# Tuning a minibinder against a cupredoxin-like protein

The starting design is a 90-residue helical minibinder that rests its second and third helices against a loop-rich face of its target, a cucumber peeling cupredoxin-like protein from fabids.

Target sequence: MALKMYRTLFVVAAISSVMVSVSASTTHVVGDQQGWILPDNPNFYADWAKNKTFAVGDKLAFHYKAGSNNVVEVSKEDYEGCTVRNLLNTYYKGETVLTLDREGDYYYFCEVGKHCEAGQKLHVTVCKGHGH

Starting binder sequence: NNEELEEELRELIEELQEYAARRGFDPDFPTDFIHLFTREDLEELIEVIREILENPADPEEFRENLELVQIILRRMAERRLRRARRRRRQ

This is the structural model for those sequences.
């Protein structure tokens, strides 16, 4: 009786511990302290992303001045052309937190003025299970 | 109440239009589809326009403020109009 109950408790505790260890996620603040703005250097966001590993379940946090920037999620073709032919999502509230809920490529830019052409654009690639 | 929020938005758009004119701009703010906006859409755009009106910007930043309001209006209308058309077909 007691031995059976002990074995059941041990197995449940072990499974729970492993699952907790594997499920950690990261919130990436886009552009770090500079946030989401018209950059001085057109490569700023590409360089920011290059130093990061993105996993399914991670979040992107965009911090920007409402009224002066937005965030659009677009296709690769629209990203490369700074066009909005097939808009996937749009955000404008000044604080935008998005979950990367699938593997693959995500493309974002600000469509105000010439911001995208000047480098206010972000490409991230998400791979399964990285970091665990 | 959406009707009160719709009227508040129209009044704020008129105020923004008048302020823009005084600053030498002539933006086009299409309002024909505001009746399709959700309460969330209305509240969010009202807040953006109030932020712009309460925080004077230099002329270049102000031009970008006006452009963004035009973009938001167009995107909200397009999204809501597509949803309305799909519901009629289904």
């Amino acid at each position: 009786m007691a031995l059976k109950m002990y074995r059941t408790l041990f197995v449940v505790a072990a499974i729970s511990s492993v699952m907790v260890s594997v499920s950690a996620s990261t919130t990436h603040v886009v552009g770090d302290q500079q946030g989401w703005i018209l950059p001085d250097n057109p490569n700023f966001y590409a360089d920011w992303a290059k130093n990061k590993t993105f996993a399914v379940g991670d979040k992107l946090a965009f911090h920007y001045k409402a009224g002066s920037n937005n965030v659009v999620e677009v296709s690769k073709e629209d990203y490369e052309g700074c066009t909005v032919r097939n808009l996937l999502n749009t955000y404008y509230k000044g604080e935008t937190v998005l979950t990367l809920d699938r593997e693959g490529d995500y493309y974002y830019f600000c469509e105000v003025g010439k911001h995208c052409e000047a480098g206010q654009k972000l490409h991230v690639t998400v791979c399964k299970g990285h970091g665990h | 109440n959406n009707e009160e929020l719709e009227e508040e938005l129209r009044e704020l758009i008129e105020e923004l239009q008048e302020y823009a004119a005084r600053r030498g701009f002539d933006p086009d703010f299409p309002t024909d589809f505001i009746h399709l906006f959700t309460r969330e859409d209305l509240e969010e755009l009202i807040e953006v326009i109030r932020e712009i009106l309460e925080n004077p910007a230099d002329p270049e930043e102000f031009r970008e403020n006006l452009e963004l309001v035009q973009i938001i209006l167009r995107r909200m209308a397009e999204r809501r109009l597509r949803r309305a058309r799909r519901r009629r077909r289904q």

The binder's third helix makes most of the contacts, running along the target's Lys65–Asn70 loop and Glu111–His115 stretch and reaching Val84, Leu87 and Tyr92. The second helix meets the target's Gly67, Tyr92 and Lys93.

Every structure here, and the effect of every mutation, is computed rather than measured. Each variant is made from, and compared with, the best design so far, called the reference. Mutation names always refer to the binder.

## R75L

The binder's Arg75, on the third helix, lies against the target's Val84 and Leu87 and forms a salt bridge with Glu111. Suppose someone claims that R75L binds better than the reference. Do you agree?

Disagree: it is predicted to bind far worse, and no reliable bound arrangement emerges. Leucine could suit the hydrophobic neighbours, but it cannot pair with the target's Glu111, which probably matters here.

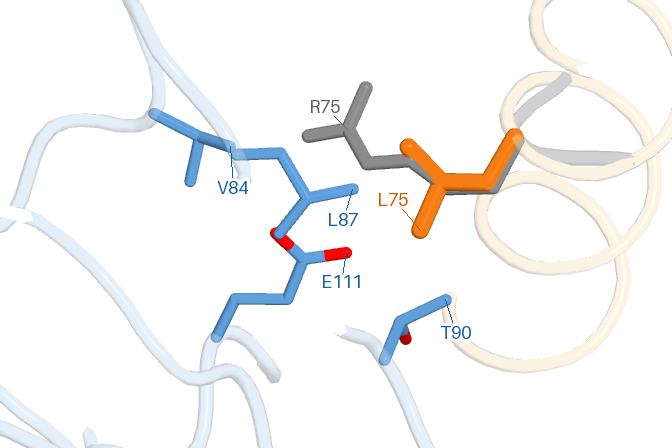
R75L laid onto the earlier design's pose near the target's Val84, Leu87, Thr90 and Glu111, with the old side chain gray, the new one orange and target residues blue. Each close-up shows one of several predicted models, with close polar atoms joined by dashes; the text follows the consensus of the predictions, so the two can differ.

## I72K

One turn earlier, the binder's Ile72 rests on the target's Tyr92. Does I72K bring about stronger binding?

No, predicted binding weakens greatly, again without a dependable placement on the target. A likely reason is that a flexible, charged side chain is a poor substitute for compact hydrocarbon against the aromatic ring.

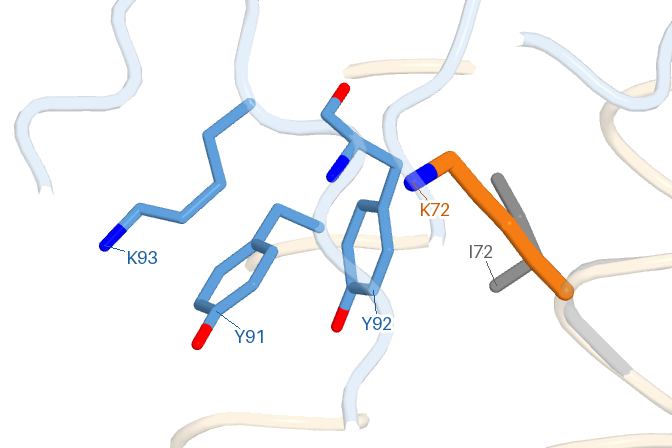
I72K laid onto the earlier design's pose beside the target's Tyr91, Tyr92 and Lys93.

## N65D

The binder's Asn65, also on the third helix, hydrogen-bonds to the target's Ser68 and the backbone of Gly67. How would you summarise the consequence of N65D?

Predicted binding is sharply reduced, and how the variant would sit is uncertain. Aspartate keeps asparagine's shape but adds a negative charge and cannot donate a hydrogen bond. Either change may be unwelcome against this loop.

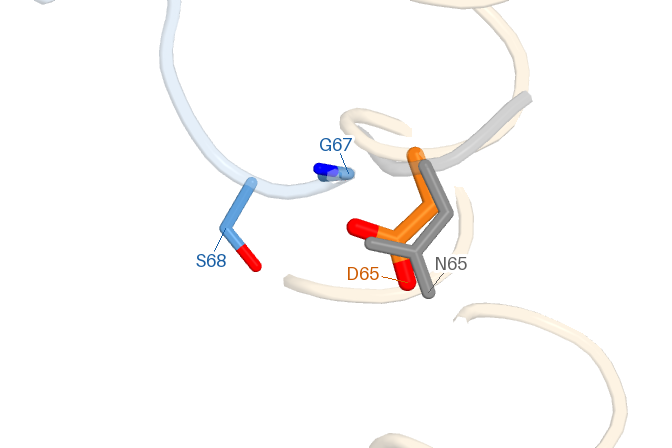
N65D beside the target's Gly67 and Ser68.

## E44T

On the second helix, the binder's Glu44 touches the target's Tyr92 and Lys93, forming a salt bridge with the lysine. Can you tell whether E44T loses or gains affinity?

It gains predicted affinity and becomes the reference. Threonine still touches both residues, without the salt bridge. Elsewhere, the binder's Glu67, Leu68 and Met76 lose contact with the target's Gly113 backbone, Asn69 and Tyr92, respectively. These losses do not explain the gain, but they suggest the salt bridge is dispensable.

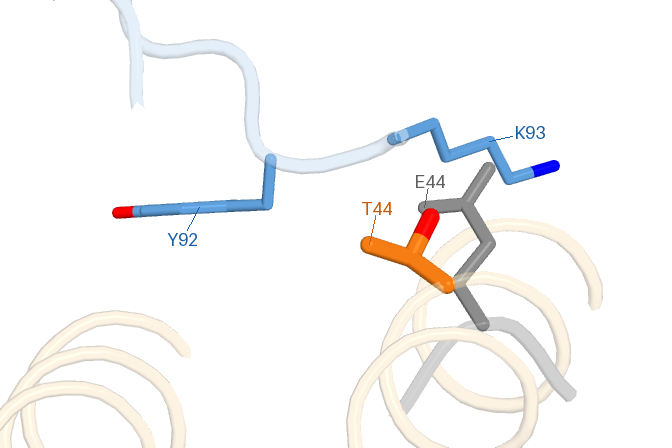
E44T next to the target's Tyr92 and Lys93.

## I52T/I72L

The binder's Ile52, on the second helix, covers the target's Gly67, while its Ile72 meets Tyr92. Could I52T/I72L cost the binder some of its grip?

Yes, the predicted grip loosens, so neither mutation is kept. Leu72 still meets the tyrosine, but Thr52 makes no lasting contact. The binder's Val48 now touches the target's Gly67 and its Glu40 and Glu51 find new partners, while its Glu61 and Asn65 lose hydrogen bonds to the Gly67–Ser68 segment. Poorer packing over that loop is a plausible cause, though either mutation could be responsible.

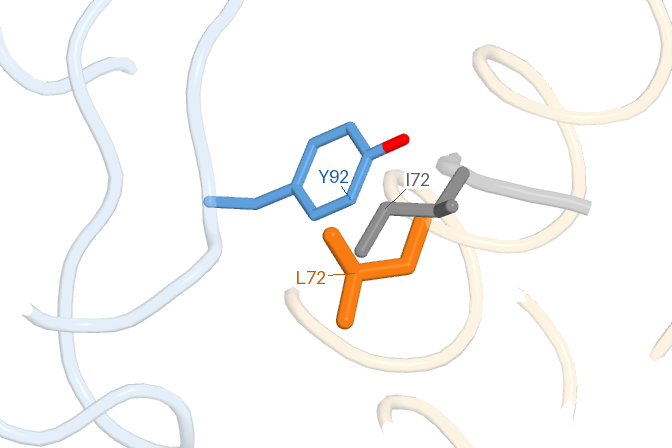
The I72L mutation against the target's Tyr92.

## E47H

The binder's Glu47, on the second helix, leans on the target's Lys93. The claim is that E47H is a better binder than the reference. Agree or disagree?

Agree: it is predicted to bind better, and E47H is carried forward alongside E44T. Histidine keeps the packing and adds a hydrogen bond to the backbone of the target's Lys93. That bond may supply the gain, since a backbone group offers a steadier anchor than a mobile lysine tip.

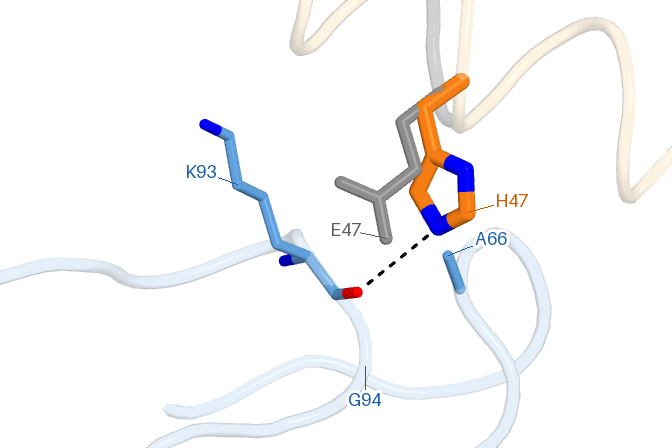
E47H near the target's Ala66, Lys93 and Gly94.

## L68W

In the middle of the interface, the binder's Leu68 sits among the target's Gly67, Asn70, Tyr92 and Val112. Does L68W lead to stronger binding?

No, modelled binding weakens and the reference stands. Tryptophan reaches the target's Glu111 and retains Asn70, Tyr92 and Val112, but leaves Gly67. The binder's Glu64 also comes away from Val112. The large ring probably fits this space less well and displaces its neighbours.

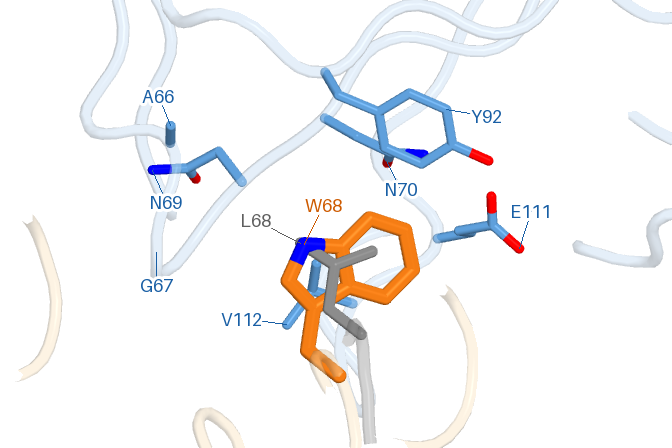
L68W among the target's Ala66, Gly67, Asn69, Asn70, Tyr92, Glu111 and Val112.

## N55W

The binder's Asn55, in the loop after the second helix, only grazes the target's Lys65. What does N55W do to binding?

Predicted binding is essentially unaltered, and the mutation is not kept. Trp55 lies against the target's Lys65 and forms a backbone hydrogen bond with it. At this rim position, the new contacts may only repay the cost of holding a bulky residue still.

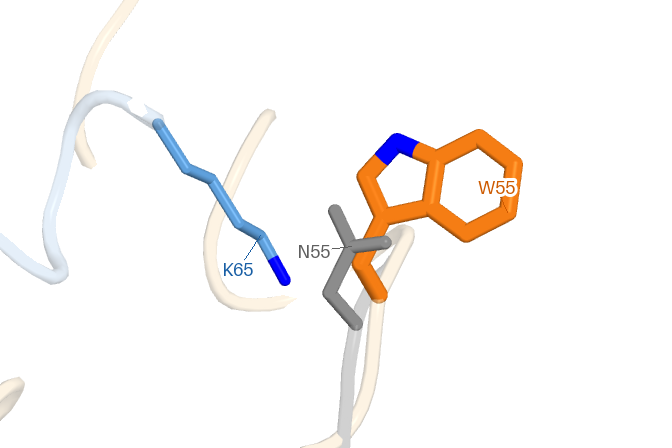
N55W beside the target's Lys65.

## E51K/E64R

The binder's Glu51, on the second helix, touches the target's Ala66. Its Glu64, on the third, lies against Val112 and Gly113 and hydrogen-bonds to His115. Would you say E51K/E64R loses or gains affinity?

It loses a great deal of predicted affinity and is set aside. Lys51 still touches the target's Ala66, but Arg64 retains only Val112. Farther along, the binder's Arg75 loses its hold on the target's Leu87 and Tyr92. Reversing both charges near a lysine-bearing surface may shift the binder, but the blame cannot be assigned to either mutation alone.

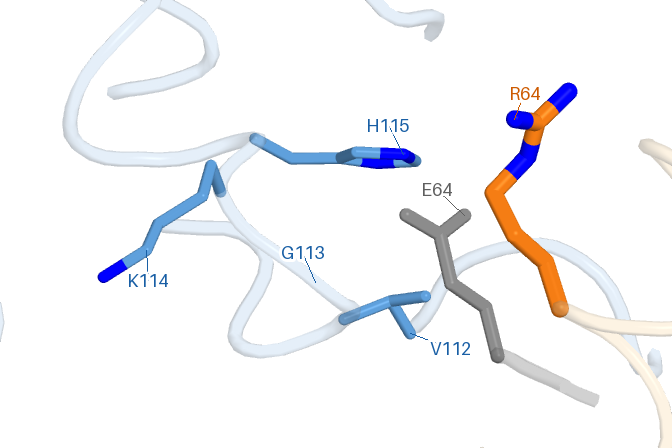
The E64R mutation near the target's Val112, Gly113, Lys114 and His115.

## R75I

In the current reference, the binder's Arg75 rests on the target's Leu87, hydrogen-bonds to Tyr92 and forms a salt bridge with Glu111. Could R75I loosen the binder's hold?

Yes, the predicted hold is much looser, and the variant is dropped. Isoleucine touches only the target's Thr90, and the binder's His47 comes off Lys93. New polar contacts, including a salt bridge from the binder's Arg74 to the target's Glu111, do not compensate. As with leucine, hydrocarbon alone appears insufficient.

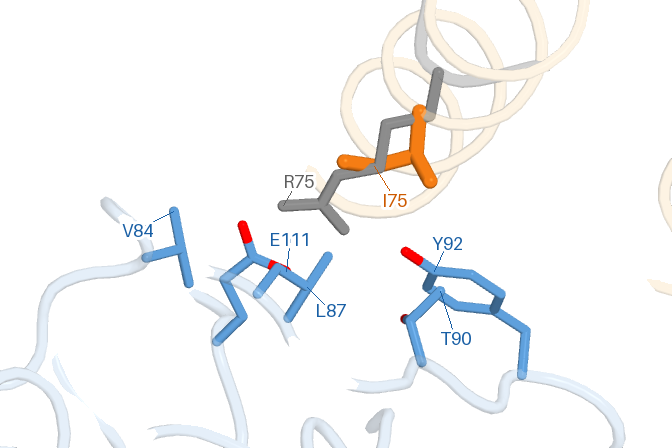
R75I near the target's Val84, Leu87, Thr90, Tyr92 and Glu111.

## R75N

Asparagine offers a short, neutral, polar side chain in place of the same arginine, which spans the target's Leu87, Tyr92 and Glu111. Would you agree that R75N is a better binder?

Disagree: it is expected to bind far worse, so arginine stays. Asn75 keeps the hydrogen bond to the target's Tyr92 but loses Leu87 and Glu111. The binder's Glu67 regains its bond to the target's Gly113 backbone without rescuing the design. The tyrosine bond by itself seems not to be enough.

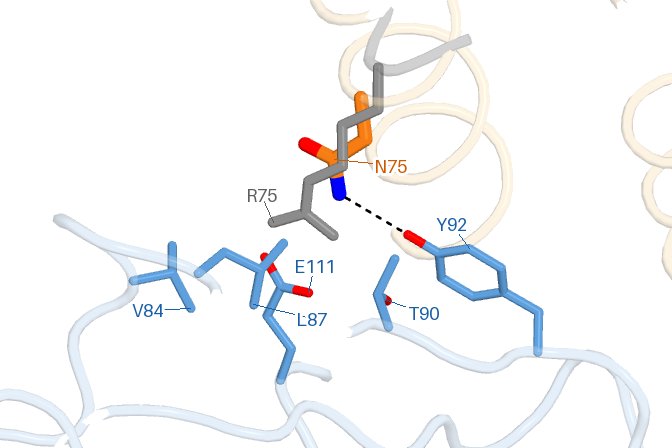
R75N with the target's Val84, Leu87, Thr90, Tyr92 and Glu111.

## R75K

Lysine preserves the positive charge and much of the length with which the binder's Arg75 reaches those target residues. Does R75K give stronger binding?

No, computed binding again falls steeply, and the reference is unchanged. Lys75 keeps the target's Leu87 and the Glu111 salt bridge but lacks the Tyr92 hydrogen bond. Added polar contacts from the binder's Glu40 and Glu67 do not make up the difference. Together, the substitutions here suggest that the site needs arginine's combination of reach, charge and a broad hydrogen-bonding head.

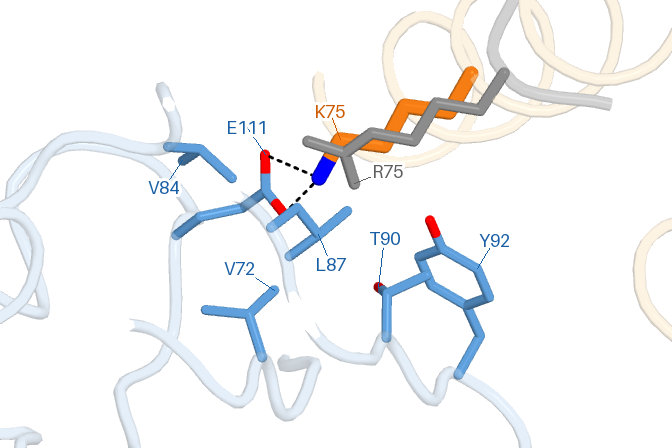
R75K with the target's Val72, Val84, Leu87, Thr90, Tyr92 and Glu111.

## N1S/D26G

The binder's Asn1 and Asp26 lie in loops, neither in lasting contact with the target. What is the binding consequence of N1S/D26G?

Predicted binding is about the same, and the pair is not adopted. The new residues also stay clear of the target, which probably explains the lack of effect.

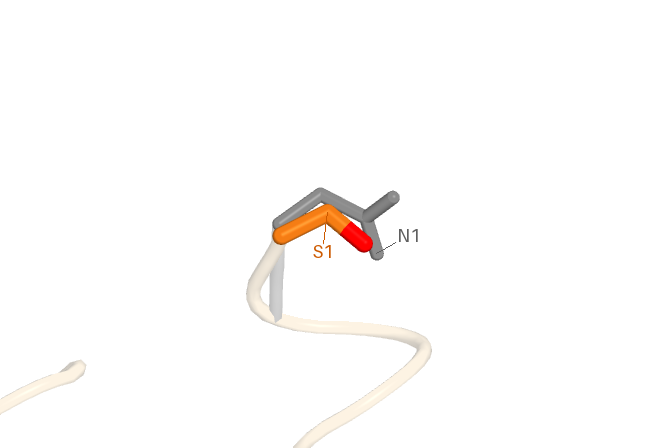
The N1S mutation, with no target residue close enough to draw.

## N65Q/I71R

The binder's Asn65 hydrogen-bonds to the backbone of the target's Gly67, and its Ile71, on the same helix, just brushes Glu111. Can you work out whether N65Q/I71R loses or gains affinity?

It gains predicted affinity, and both mutations join the reference. Gln65 lies against the target's Gly67 and hydrogen-bonds to Ser68. Arg71 packs against the target's Glu111, forming a salt bridge with its side chain and a hydrogen bond to its backbone. The binder's Leu68 loses the target's Asn70.

Glutamine retains the neutral amide that aspartate lacked, and arginine complements an acidic neighbour. Both are plausible contributors, but no variant separates them.

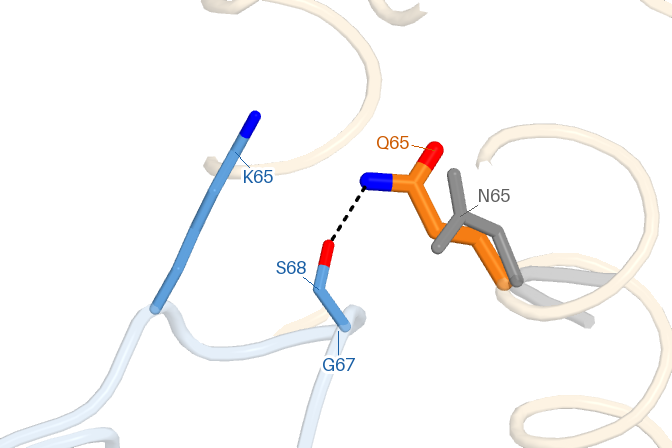
The N65Q mutation beside the target's Lys65, Gly67 and Ser68.

## E64A

The binder's Glu64 still touches the target's Val112 and Gly113 and hydrogen-bonds to His115. Could E64A cost the binder some grip?

No, the predicted grip stays about as before, and the reference keeps its glutamate. Alanine scarcely reaches the target's Val112 and Gly113. The binder's Glu61 takes over the His115 bond, giving up the target's Lys65 and Ser68, which may cushion the change. This hints that the drop with E51K/E64R involved more than losing Glu64's contacts.

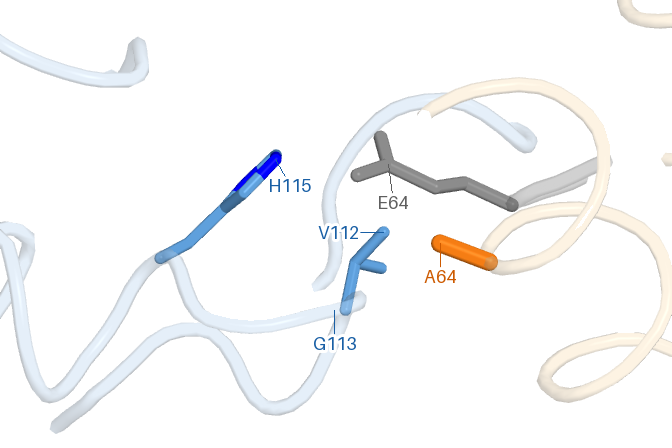
E64A near the target's Val112, Gly113 and His115.

## E7R/L68Q

The binder's Glu7, on the first helix, has no persistent target contact, while its Leu68 now meets the target's Gly67, Tyr92 and Val112. Would you accept the claim that E7R/L68Q binds better?

No, it is predicted to be about equal, and it is not retained. Arg7 stays off the target. Gln68 gives up the target's Tyr92 and Val112, but touches Gly67 and Asn70 and hydrogen-bonds to Asn70 and the Asn69 backbone. Polar bonds seem to offset the lost hydrophobic packing. Considering tryptophan too, size may matter more here than polarity.

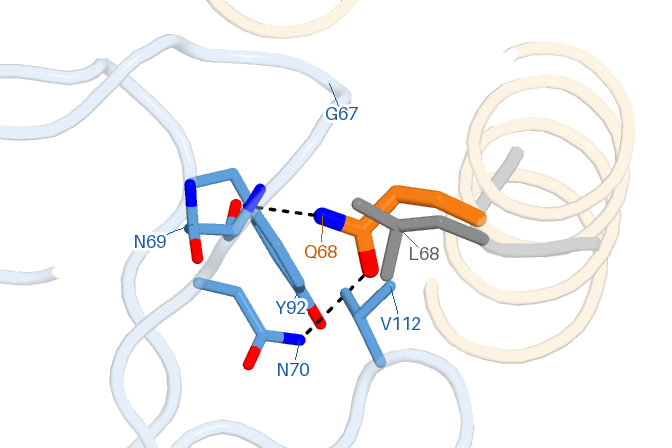
The L68Q mutation among the target's Gly67, Asn69, Asn70, Tyr92 and Val112.

## Q17R

The binder's Gln17, on the first helix, does not engage the target. Does Q17R strengthen binding?

No, modelled binding roughly matches the reference, which stays in place. Arg17 likewise finds no partner, and the binder's Glu61 loses its packing against the target's Ser68 at no apparent cost.

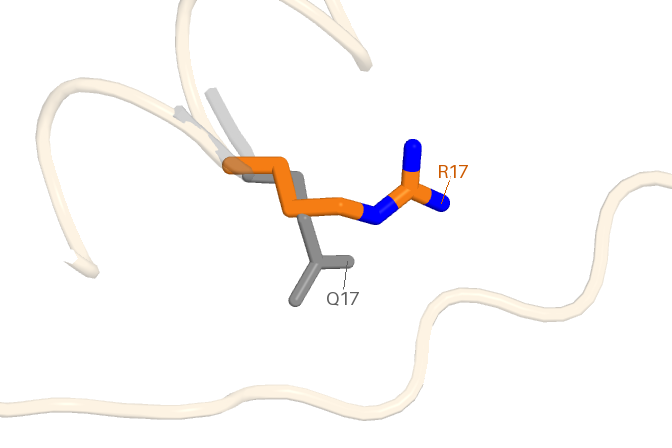
Q17R, with no target residue near enough to draw.

## What the target wants from a binder

The best design overall is E44T/E47H/N65Q/I71R. It is predicted to bind far better than the start, with a confidently modelled interface.

Final binder sequence: NNEELEEELRELIEELQEYAARRGFDPDFPTDFIHLFTREDLETLIHVIREILENPADPEEFREQLELVQRILRRMAERRLRRARRRRRQ

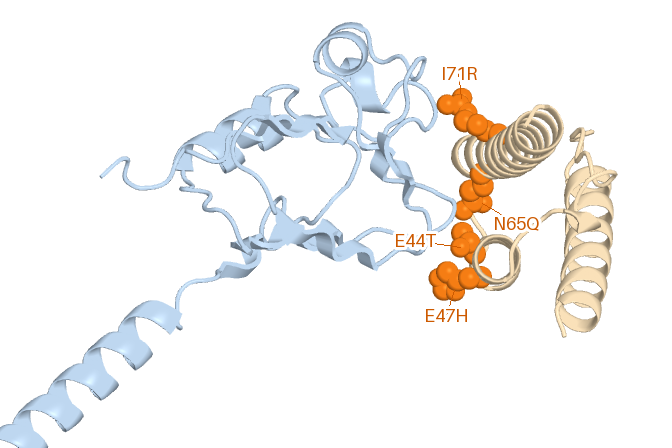
The whole final complex, with the target pale blue, the binder pale orange and side chains that differ from the start as orange spheres.

On the binder's third helix, the predictions most clearly favor Arg75, spanning the target's Leu87, Tyr92 and Glu111. They also favor hydrophobic Ile72 against the target's Tyr92 and a medium-sized residue, leucine or glutamine, at binder position 68. The binder's Gln65 and Arg71 are favored as a pair, placing a neutral amide at the target's Gly67–Ser68 loop and a positive charge at Glu111.

On the second helix, the predictions prefer Thr44 and His47 to glutamates beside the target's Lys93, and give reason to leave the binder's Ile52 over the target's Gly67.

They disfavor leucine, isoleucine, asparagine and even lysine at binder position 75, along with lysine at 72, aspartate at 65, tryptophan at 68, and the combinations I52T/I72L and E51K/E64R. Removing the binder's Glu64 side chain, enlarging its Asn55 or making the tested changes away from the interface has little predicted effect.